Scientist: Before any swaps, what does the surface covered by the binder look like?

Colleague: It is mostly the faces of two target helices, with a strand edge alongside. The middle is greasy, built from leucine, isoleucine, alanine and phenylalanine. Around it sit several arginines, which carry positive charge, and one aspartate, which carries negative charge. A binder therefore has to offer oily side chains in the middle and suitable charges at the rim.

Scientist: Here are the two chains. The binder is a 91-residue minibinder.
Target, Plasmid stabilization system protein from Bacteria: MLPLSLSRAAVRFLDTLPPRQFRQVARRIIMLMADPRPADAERLRGYEYSRVTVGEYRVIFDIRDDVLCVVAIGERNDDEVYRRLMRR
Starting binder design: MAKKKKKSGDIFEIDDLAKELMAGAESKDFEEIEDLLAKIIRKAIRKGLSAEGWKKIAKMIDLLMSDTEESKEKLKKLLAALIPEIEEEEQ

The two are predicted to dock like this:
């Protein structure tokens, strides 16, 4: 199971979620720590980021130095999440 | 302050998690238990946990999501088993 690193933006988004949705997203992140390349993960532009869907949300992550790095979390239909990643 | 000198955040966080979760489990209110678990997970995210700590959190989530009396009892037993280990390592 990989150690976890969350961006400040990901932590702030998690702080906005109601308890049930937070629990669902958190559980998916823990599953990614155990299986960082699940079959439903999709690659984004470039090879550094992958995406998984959790209900109405998306978790965007990469793996660096054997650490699961969650770089962003957002709503499933929110293109602004991807635009913020592009500016990085 | 002295607690920040130890890199073993699991000991400190497990003790806090156990106390908060036991209080929620006594209430039997699922909303209070869900809110408590969310606070525990947020604390674990900020302070970091070992792989064993995260496995225990995952099990607690699964038990809470099962929403049965047996799942609640297993959750209480898991917490009760953790408290002696936390006290042992704290010394």
């Amino acid at each position: 199971m990989l150690p976890l690193s969350l961006s400040r933006a990901a932590v702030r988004f998690l702080d906005t979620l109601p308890p049930r949705q937070f629990r669902q997203v958190a559980r998916r992140i823990i599953m990614l720590m155990a299986d960082p390349r699940p079959a439903d993960a999709e690659r984004l532009r470039g090879y550094e980021y992958s995406r998984v869907t959790v209900g109405e949300y998306r978790v965007i992550f990469d793996i660096r130095d054997d650490v699961l790095c969650v770089v962003a979390i957002g709503e499933r239909n929110d293109d602004e999440v991807y635009r913020r990643l592009m500016r990085r | 302050m002295a607690k920040k000198k130890k890199k073993s955040g699991d000991i400190f966080e497990i003790d806090d998690l156990a106390k908060e979760l036991m209080a929620g489990a006594e209430s039997k209110d699922f909303e209070e238990i869900e809110d408590l678990l969310a606070k525990i997970i947020r604390k674990a995210i900020r302070k970091g946990l070992s792989a064993e700590g995260w496995k225990k959190i995952a099990k607690m989530i699964d038990l809470l999501m099962s929403d049965t009396e047996e799942s609640k009892e297993k959750l209480k037993k898991l917490l009760a088993a953790l408290i002696p280990e936390i006290e042992e390592e704290e010394q």

Colleague: The effects we discuss, like the structures, are what a prediction model expects, not measurements, and real binding may differ.

In the starting model, binder helices 2 and 3 do the work. On helix 2, the binder's Glu34 forms a salt bridge with the target's Arg23, Arg42 pairs with the target's Asp15, and Ala38 and Ile41 lie against the target's Phe22. On helix 3, the binder's Trp54 covers the target's Leu4, Ile30 and Met33, while Asp62 pairs with the target's Arg27.

Scientist: Would p.Leu17Val/p.Ile45Phe/p.Trp54Tyr tighten or loosen the grip on the target?

Colleague: Tighten it, by prediction, so this variant becomes the working design. On helix 2, Ile45 touches only the target's Leu6. Phe45 reaches Leu4, Leu6, Leu14, Ala26, Ile29 and Ile30. On helix 3, Tyr54 keeps Ile30 and Met33 and trades Leu4 for Met1. Residue 17, on helix 1, has no steady target contact either way. The larger, aromatic Phe45 probably fills the greasy patch better, but the three swaps come together, so none can take the credit alone.

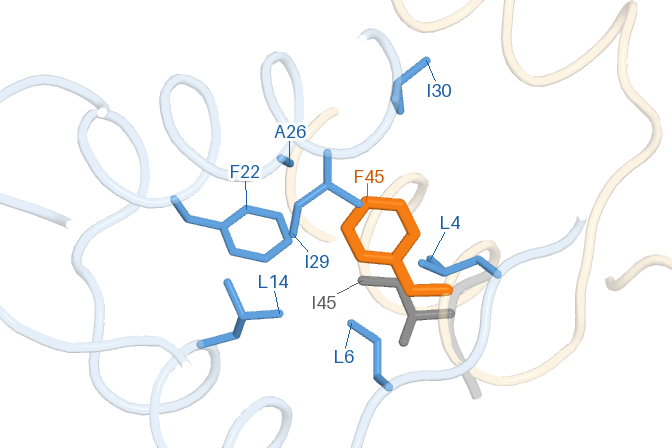
Close-up of p.Ile45Phe, old side chain gray and new one orange, with target residues Leu4, Leu6, Leu14, Phe22, Ala26, Ile29 and Ile30 in blue. The close-ups each come from a single predicted structure, whose polar contacts are dashed; a bond that most other predictions lack is treated as absent in the text.

Scientist: Is the p.Asp62Asn variant a gain or a loss for binding, in your view?

Colleague: Seemingly a loss, according to the model, and the working design keeps Asp62. This helix 3 residue packs against the target's Arg27 and forms a salt bridge with it. Asn62 still makes a hydrogen bond to Arg27, but it has no charge. Losing the attraction between opposite charges is the likely reason.

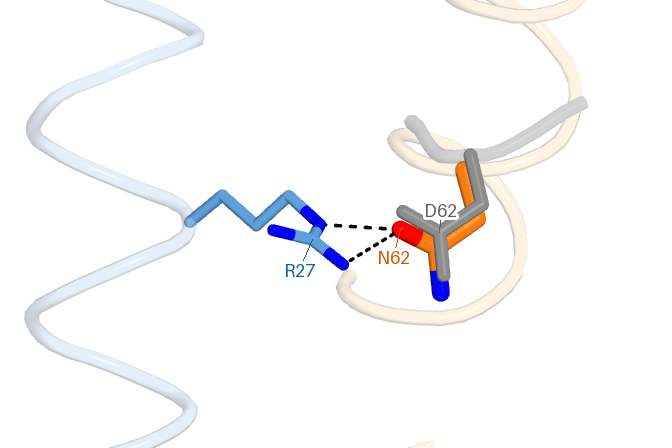
Close-up of p.Asp62Asn, with the target's Arg27 drawn.

Scientist: Would swapping the working design for the p.Lys55Ala variant improve our hit against the target?

Colleague: No, it's a lateral change as predicted, and Lys55 stays. On helix 3, Lys55 lies against the target's Met1, and the short Ala55 has no steady contact at all. That one contact apparently contributes little, perhaps because a charged lysine gains little from an oily methionine.

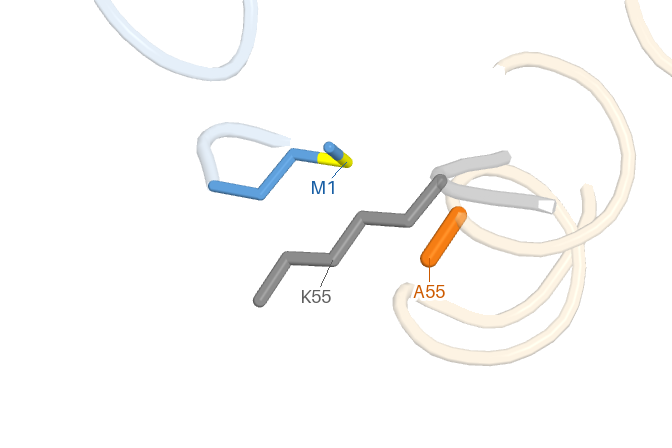
Close-up of p.Lys55Ala, with the target's Met1 drawn.

Scientist: Does p.Ala58Lys make the binder stick better to the target?

Colleague: No, predicted binding stays roughly where it was, and the working design is unchanged. Ala58, on helix 3, only grazes the target's Arg27 and Ile30. The longer Lys58 lies along Met1, Ile30 and Ala34 of the target. Elsewhere the binder's Asp35 picks up a salt bridge with the target's Arg23, Ala38 also reaches Arg23, and Ile41 reaches Ile30. Against that, Tyr54 lets go of Ile30 and Asp62 loses its salt bridge with Arg27. The gains and losses may simply offset each other.

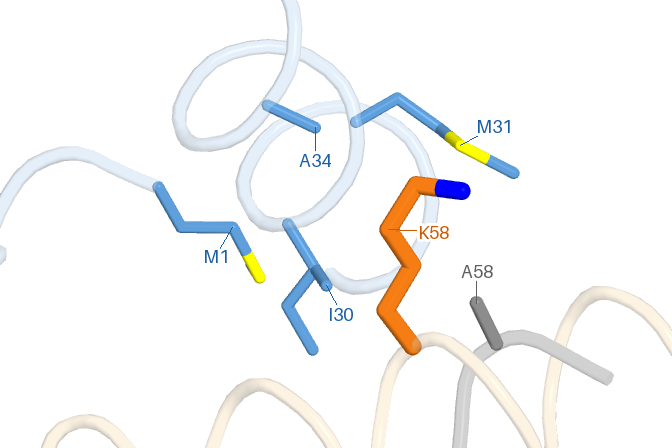
Close-up of p.Ala58Lys, with target residues Met1, Ile30, Met31 and Ala34 drawn.

Scientist: Does p.Met65Asp tighten the grip or loosen it?

Colleague: Tighten it, the model expects, and Asp65 joins the working design. In the design it replaces, Met65 on helix 3 has no steady target contact. Asp65 forms a salt bridge with the target's Arg23. The binder's Glu34 also gains packing on the target's Pro19, and Ile61 on Arg23, while Lys55 drops Met1. Putting a negative charge beside an arginine is the probable benefit.

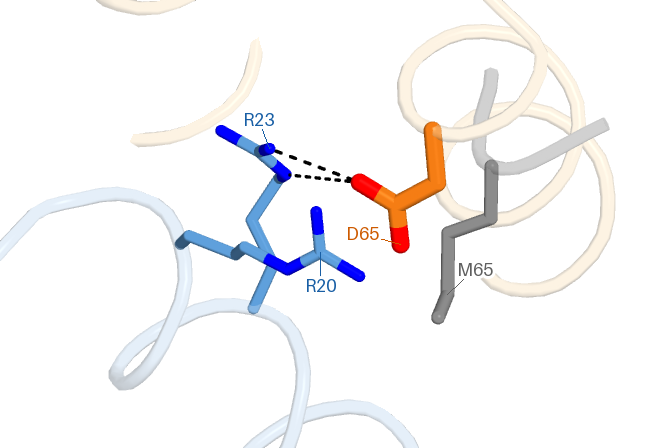
Close-up of p.Met65Asp, with target residues Arg20 and Arg23 drawn.

Scientist: What about p.Glu34Leu/p.Ile41Tyr/p.Phe45Ala, a gain or a loss for binding?

Colleague: Seemingly a heavy loss in the predictions, so the working design stands. All three positions are on helix 2. Glu34 pairs with the target's Arg23, Ile41 sits on Phe22, and Phe45 covers Leu4, Leu6, Ala26, Ile29 and Ile30. With the swaps, the model can no longer place the binder with any confidence, so there are no new contacts to read. The variant gives up a charge and a large aromatic together, which may be too much, though the share of each swap is unknown.

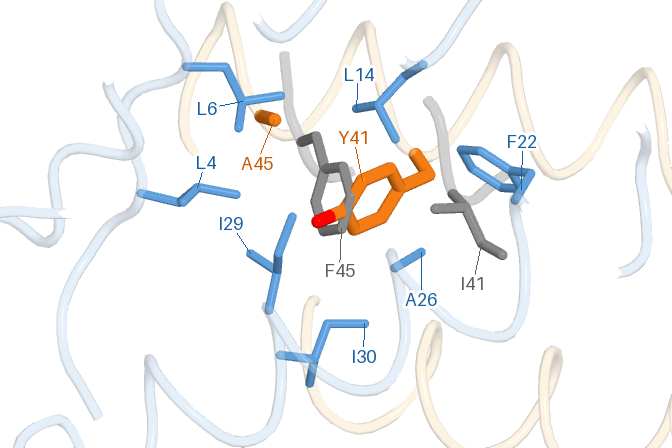
Close-up of p.Ile41Tyr and p.Phe45Ala, with target residues Leu4, Leu6, Leu14, Phe22, Ala26, Ile29 and Ile30 drawn.

Scientist: Would the p.Glu34Lys/p.Leu64Phe variant improve our hit if it replaced the working design?

Colleague: No, it's a severe setback by prediction, and neither swap is kept. Glu34 holds the target's Arg23 by a salt bridge and also touches Pro19. Leu64, on helix 3, packs on the same arginine. The variant again has no trustworthy placement on the target. Lys34 would bring positive charge to a positively charged site, a plausible cause, but Phe64 arrives with it and can't be cleared.

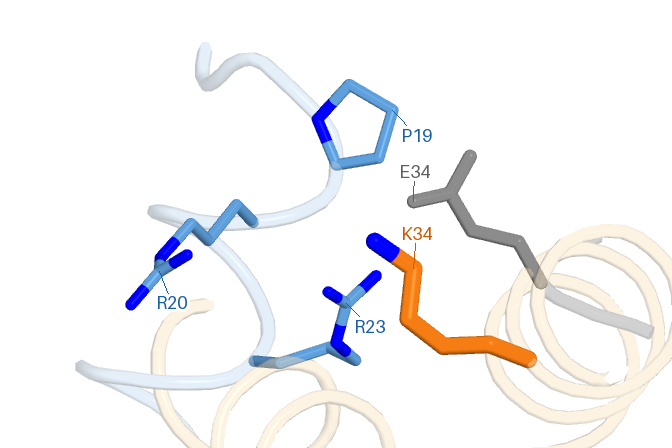
Close-up of p.Glu34Lys, the variant laid onto the earlier design's pose, with target residues Pro19, Arg20 and Arg23 drawn.

Scientist: And p.Glu34Ala by itself: does it make the binder stick better?

Colleague: No, it makes predicted binding much worse, and Glu34 remains in the working design. The binder settles in a different pose, where Ala34 has no steady target contact. The salt bridge to Arg23 and the packing on Pro19 are both gone. Alanine is small and uncharged, so it can replace neither, and here the loss seems to matter a great deal.

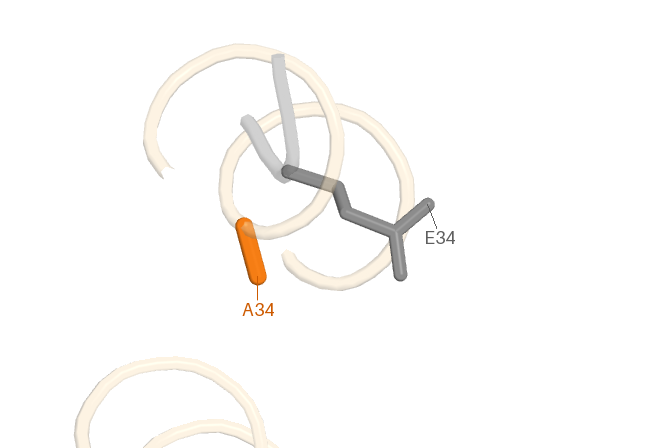
Close-up of p.Glu34Ala, the old binder laid onto the new pose, with no target residue close enough to be drawn.

Scientist: Would p.Phe45Ile tighten or loosen the grip?

Colleague: Loosen it, by the model's estimate, so Phe45 stays. This puts back the starting residue at that position. Ile45 packs on the target's Leu6 and Phe22, but the contacts with Leu4, Ala26, Ile29 and Ile30 disappear. Lys55 regains Met1, which doesn't make up for it. Isoleucine is just as oily but smaller and not aromatic, so it probably covers less of the patch. Since this swap is alone, it supports Phe45 directly.

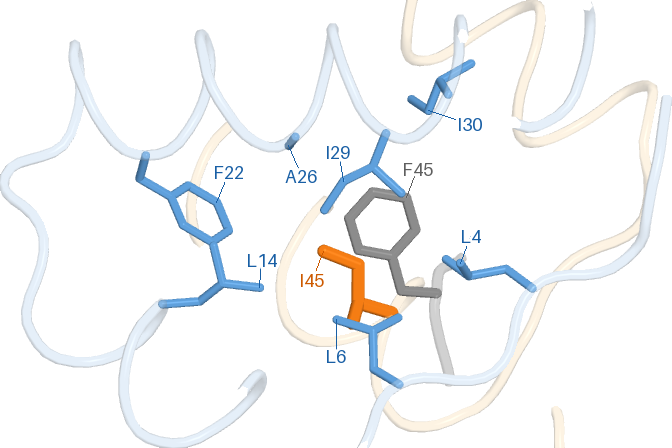
Close-up of p.Phe45Ile, with target residues Leu4, Leu6, Leu14, Phe22, Ala26, Ile29 and Ile30 drawn.

Scientist: Is p.Glu34Gln/p.Arg42Phe a gain or a loss, in your view?

Colleague: Seemingly neither; the model calls it a wash, and the working design keeps Glu34 and Arg42. Gln34 still touches the target's Pro19 and makes a hydrogen bond to Arg23 in place of the salt bridge. Phe42 gives up the salt bridge with the target's Asp15 but packs on Leu14, Asp15 and Phe22. Greasy contact may be paying for lost charge pairing, though with two swaps the balance at each position is hidden.

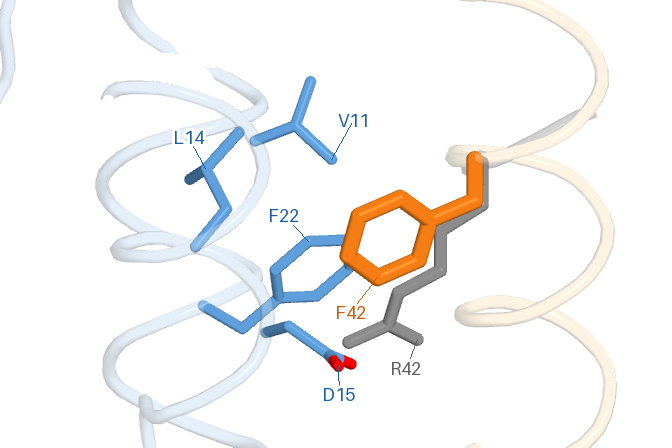
Close-up of p.Arg42Phe, with target residues Val11, Leu14, Asp15 and Phe22 drawn.

Scientist: Would changing the working design to p.Met1Val/p.Leu37Arg/p.Asp65Ser improve our hit?

Colleague: No, a large setback is predicted, and the working design is untouched. Residue 1 of the binder, in a loop, has no steady target contact before or after. On helix 2, Arg37 places a positive charge near the target's Arg23, where Leu37 only brushed it. On helix 3, Ser65 loses the salt bridge to that same arginine. Glu34 also leaves Pro19, and Leu64 leaves Arg23. Repulsion added and attraction removed around Arg23 would fit the result, without showing which counts more.

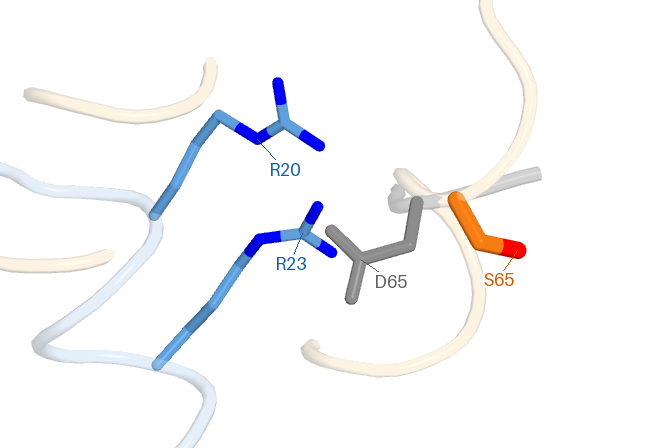
Close-up of p.Asp65Ser, with target residues Arg20 and Arg23 drawn.

Scientist: Does p.Ile41Pro/p.Ile57His/p.Ala58Ile make the binder stick better to the target?

Colleague: No, it makes predicted binding far worse, and all three swaps are dropped. Ile41 packs on the target's Phe22 and Ile57 on Ile30, while Ala58 is only at the edge of Arg27 and Ile30. The model finds no reliable placement for the variant. Proline tends to break helices, and residue 41 lies in helix 2, so that is a reasonable suspect, but the other two swaps aren't ruled out.

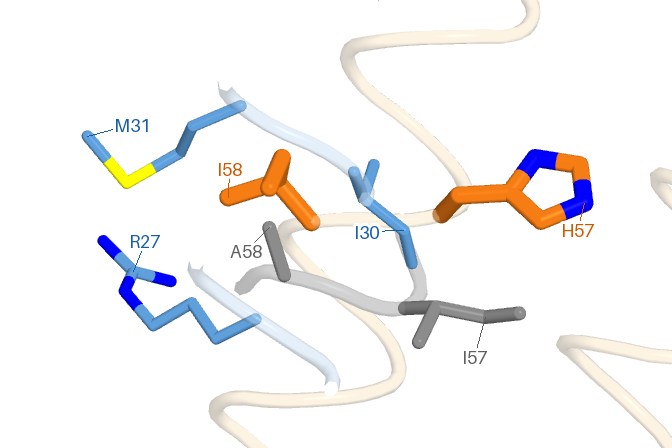
Close-up of p.Ile57His and p.Ala58Ile, with target residues Arg27, Ile30 and Met31 drawn.

Scientist: Now p.Glu34Ala/p.Pro84Glu. Tighter or looser?

Colleague: Tighter, the model says, and this variant becomes the working design. The contacts don't explain it. Ala34 merely grazes the target's Arg23, so the salt bridge and the Pro19 packing are lost, and Asp65 lets go of Arg23 too. Residue 84, on helix 4, has no steady target contact as proline or glutamate. Alanine at 34 alone is predicted to be very harmful, so the result depends on the pairing, or else the prediction is fickle at this position.

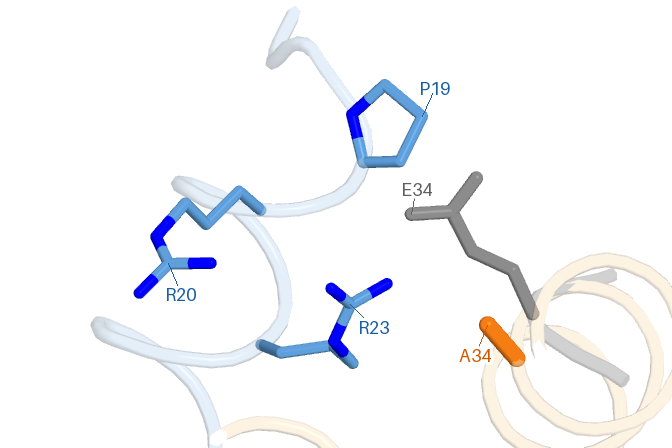
Close-up of p.Glu34Ala, with target residues Pro19, Arg20 and Arg23 drawn.

Scientist: Is p.Ala51Val/p.Ala58Gly a gain or a loss for binding?

Colleague: Seemingly a major loss, as modelled, so Ala51 and Ala58 stay. Both are on helix 3. Val51 still packs on the target's Met1, as Ala51 does, and Gly58 brushes Ile30 rather than Arg27. On helix 2, the side chain of Arg42 gains hydrogen bonds to the target's backbone at Leu14 and Leu17. Phe45 gains Phe22 but loses Ile29 and Ile30, and Ile41 loses Ala26. Glycine makes helices more flexible, which might disturb the fit, but the two swaps can't be separated.

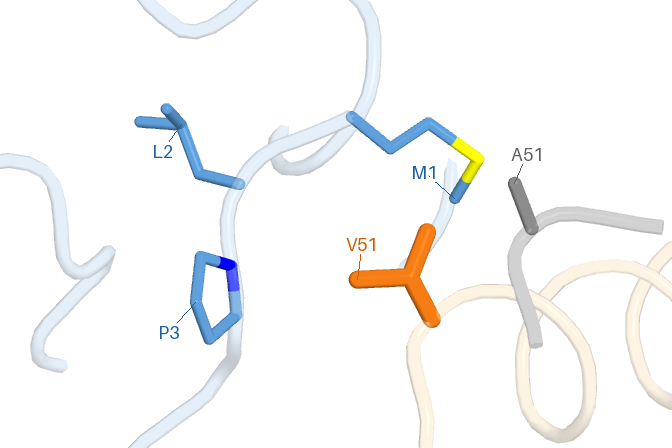
Close-up of p.Ala51Val, with target residues Met1, Leu2 and Pro3 drawn.

Scientist: Would the p.Lys3Asn variant be an improvement on the working design?

Colleague: No, it's a lateral change in the predictions, and Lys3 is kept. This residue sits in a loop at the start of the binder, with no steady target contact as lysine or asparagine. A swap this far from the interface has little to act on.

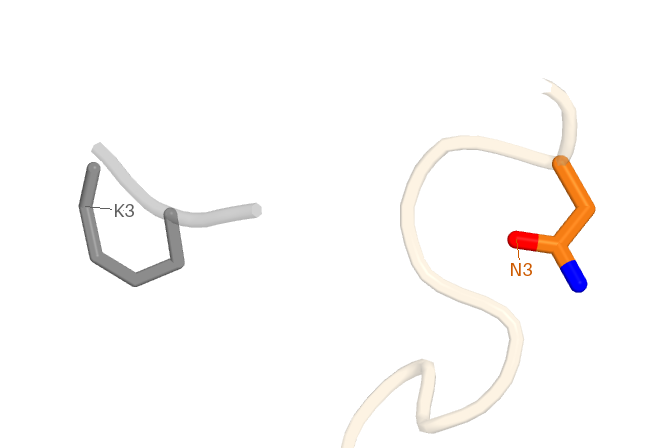
Close-up of p.Lys3Asn, the old binder laid onto the new pose, with no target residue close enough to be drawn.

Scientist: Does p.Phe30Met/p.Ala51Val/p.Ala58Gly make the binder stick better?

Colleague: No, predicted binding gets much worse, and the working design holds. The pose shifts. Residue 30, on helix 2, touches nothing steadily on the target in either form. Val51 keeps Met1, and Gly58 again only skims Ile30. Arg42 makes the same two hydrogen bonds to the target's backbone, and Phe45 gains Leu14 but loses Ile29 and Ile30. Ile41 also loses Ala26. Less cover over the greasy centre is a likely factor. The 51 and 58 swaps appear together here as before, so their effects remain tangled.

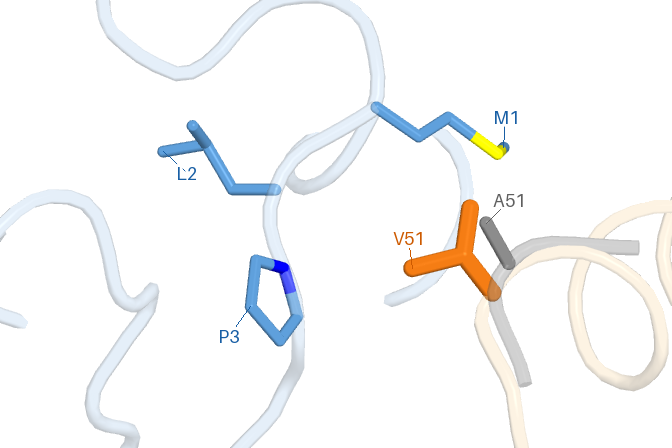
Close-up of p.Ala51Val, the old binder laid onto the new pose, with target residues Met1, Leu2 and Pro3 drawn.

Scientist: Would p.Ile61Leu tighten or loosen the grip on the target?

Colleague: Loosen it, by prediction, and Ile61 stays. On helix 3, Leu61 packs on the target's Arg23 and Arg27 just as Ile61 does. Around it, Ala34 gains Arg23 and Phe45 gains Leu14, while Ile41 loses Ala26 and Leu64 loses Arg23. The two side chains are equally oily and similar in size, so the difference in their shape may be what upsets the neighbours.

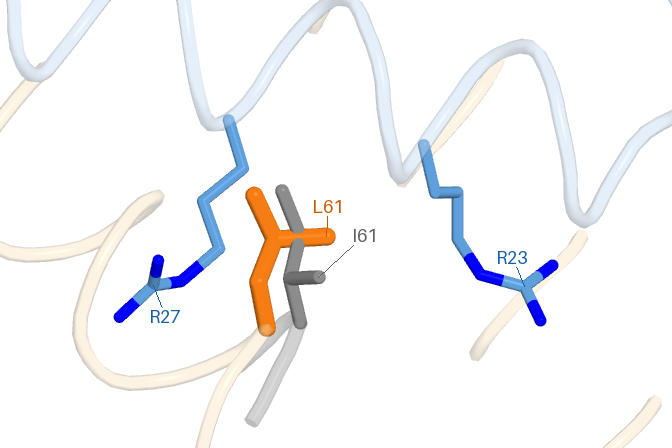
Close-up of p.Ile61Leu, with target residues Arg23 and Arg27 drawn.

Scientist: And p.Ala25Gly/p.Asp29Thr/p.Ile61Leu, a gain or a loss?

Colleague: Seemingly a loss, on the model's reading, so the working design is unchanged. Residue 25, in a loop, and residue 29, on helix 2, have no steady target contact before or after. Leu61 again holds Arg23 and Arg27, and Leu64 again loses Arg23. Arg42 gains hydrogen bonds to the target's backbone at Leu14 and Leu17, with no net benefit. Leu61 is predicted to be harmful alone, so it may account for much of this.

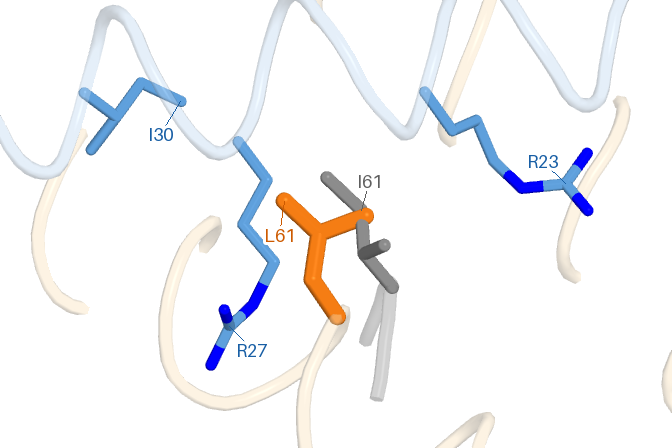
Close-up of p.Ile61Leu, with target residues Arg23, Arg27 and Ile30 drawn.

Scientist: So which design comes out on top?

Colleague: The p.Glu34Ala/p.Pro84Glu variant, which also carries Val17, Phe45, Tyr54 and Asp65. It is predicted to be far better than the starting design.
Final binder design: MAKKKKKSGDIFEIDDVAKELMAGAESKDFEEIADLLAKIIRKAFRKGLSAEGYKKIAKMIDLLDSDTEESKEKLKKLLAALIEEIEEEEQ

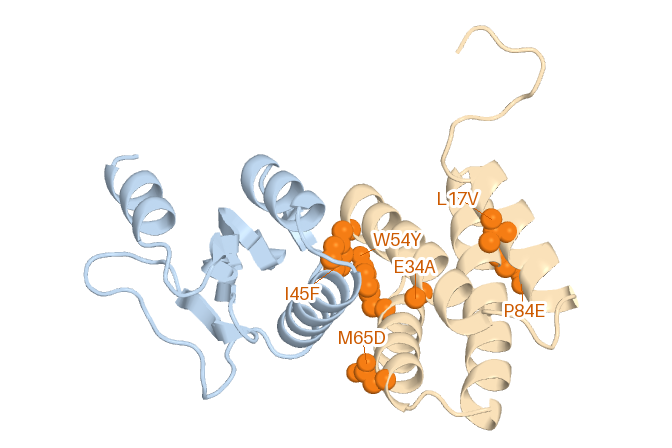
The whole final complex, target pale blue and binder pale orange, with the side chains that differ from the start as orange spheres.

Scientist: What does this target want from a binder, then?

Colleague: The predictions favor a large aromatic at binder position 45, over the target's Leu4, Leu6, Ala26, Ile29 and Ile30. Phe45 beats Ile45 in a direct comparison. Ile41 and Tyr54 extend that greasy cover, though neither is tested alone. Keep Ile61, since leucine looks worse even with the same direct contacts.

The arginine rim favors negative charge. Asp62 pairs with the target's Arg27, and asparagine is a poorer substitute. Asp65 improves on methionine, and in the final model it pairs with Arg20. Arg42 suits the target's Asp15, though phenylalanine seems tolerable there alongside Gln34.

Avoid adding positive charge near Arg23: Lys34 and Arg37 both appear in variants that fare very badly, though never alone. Be wary of proline within helix 2, and of Val51 with Gly58, for the same reason. Position 34 stays unsettled, since alanine looks damaging alone yet acceptable with Glu84. Positions 3 and 55 look forgiving in the swaps tried, so they are poor places to seek a tighter grip.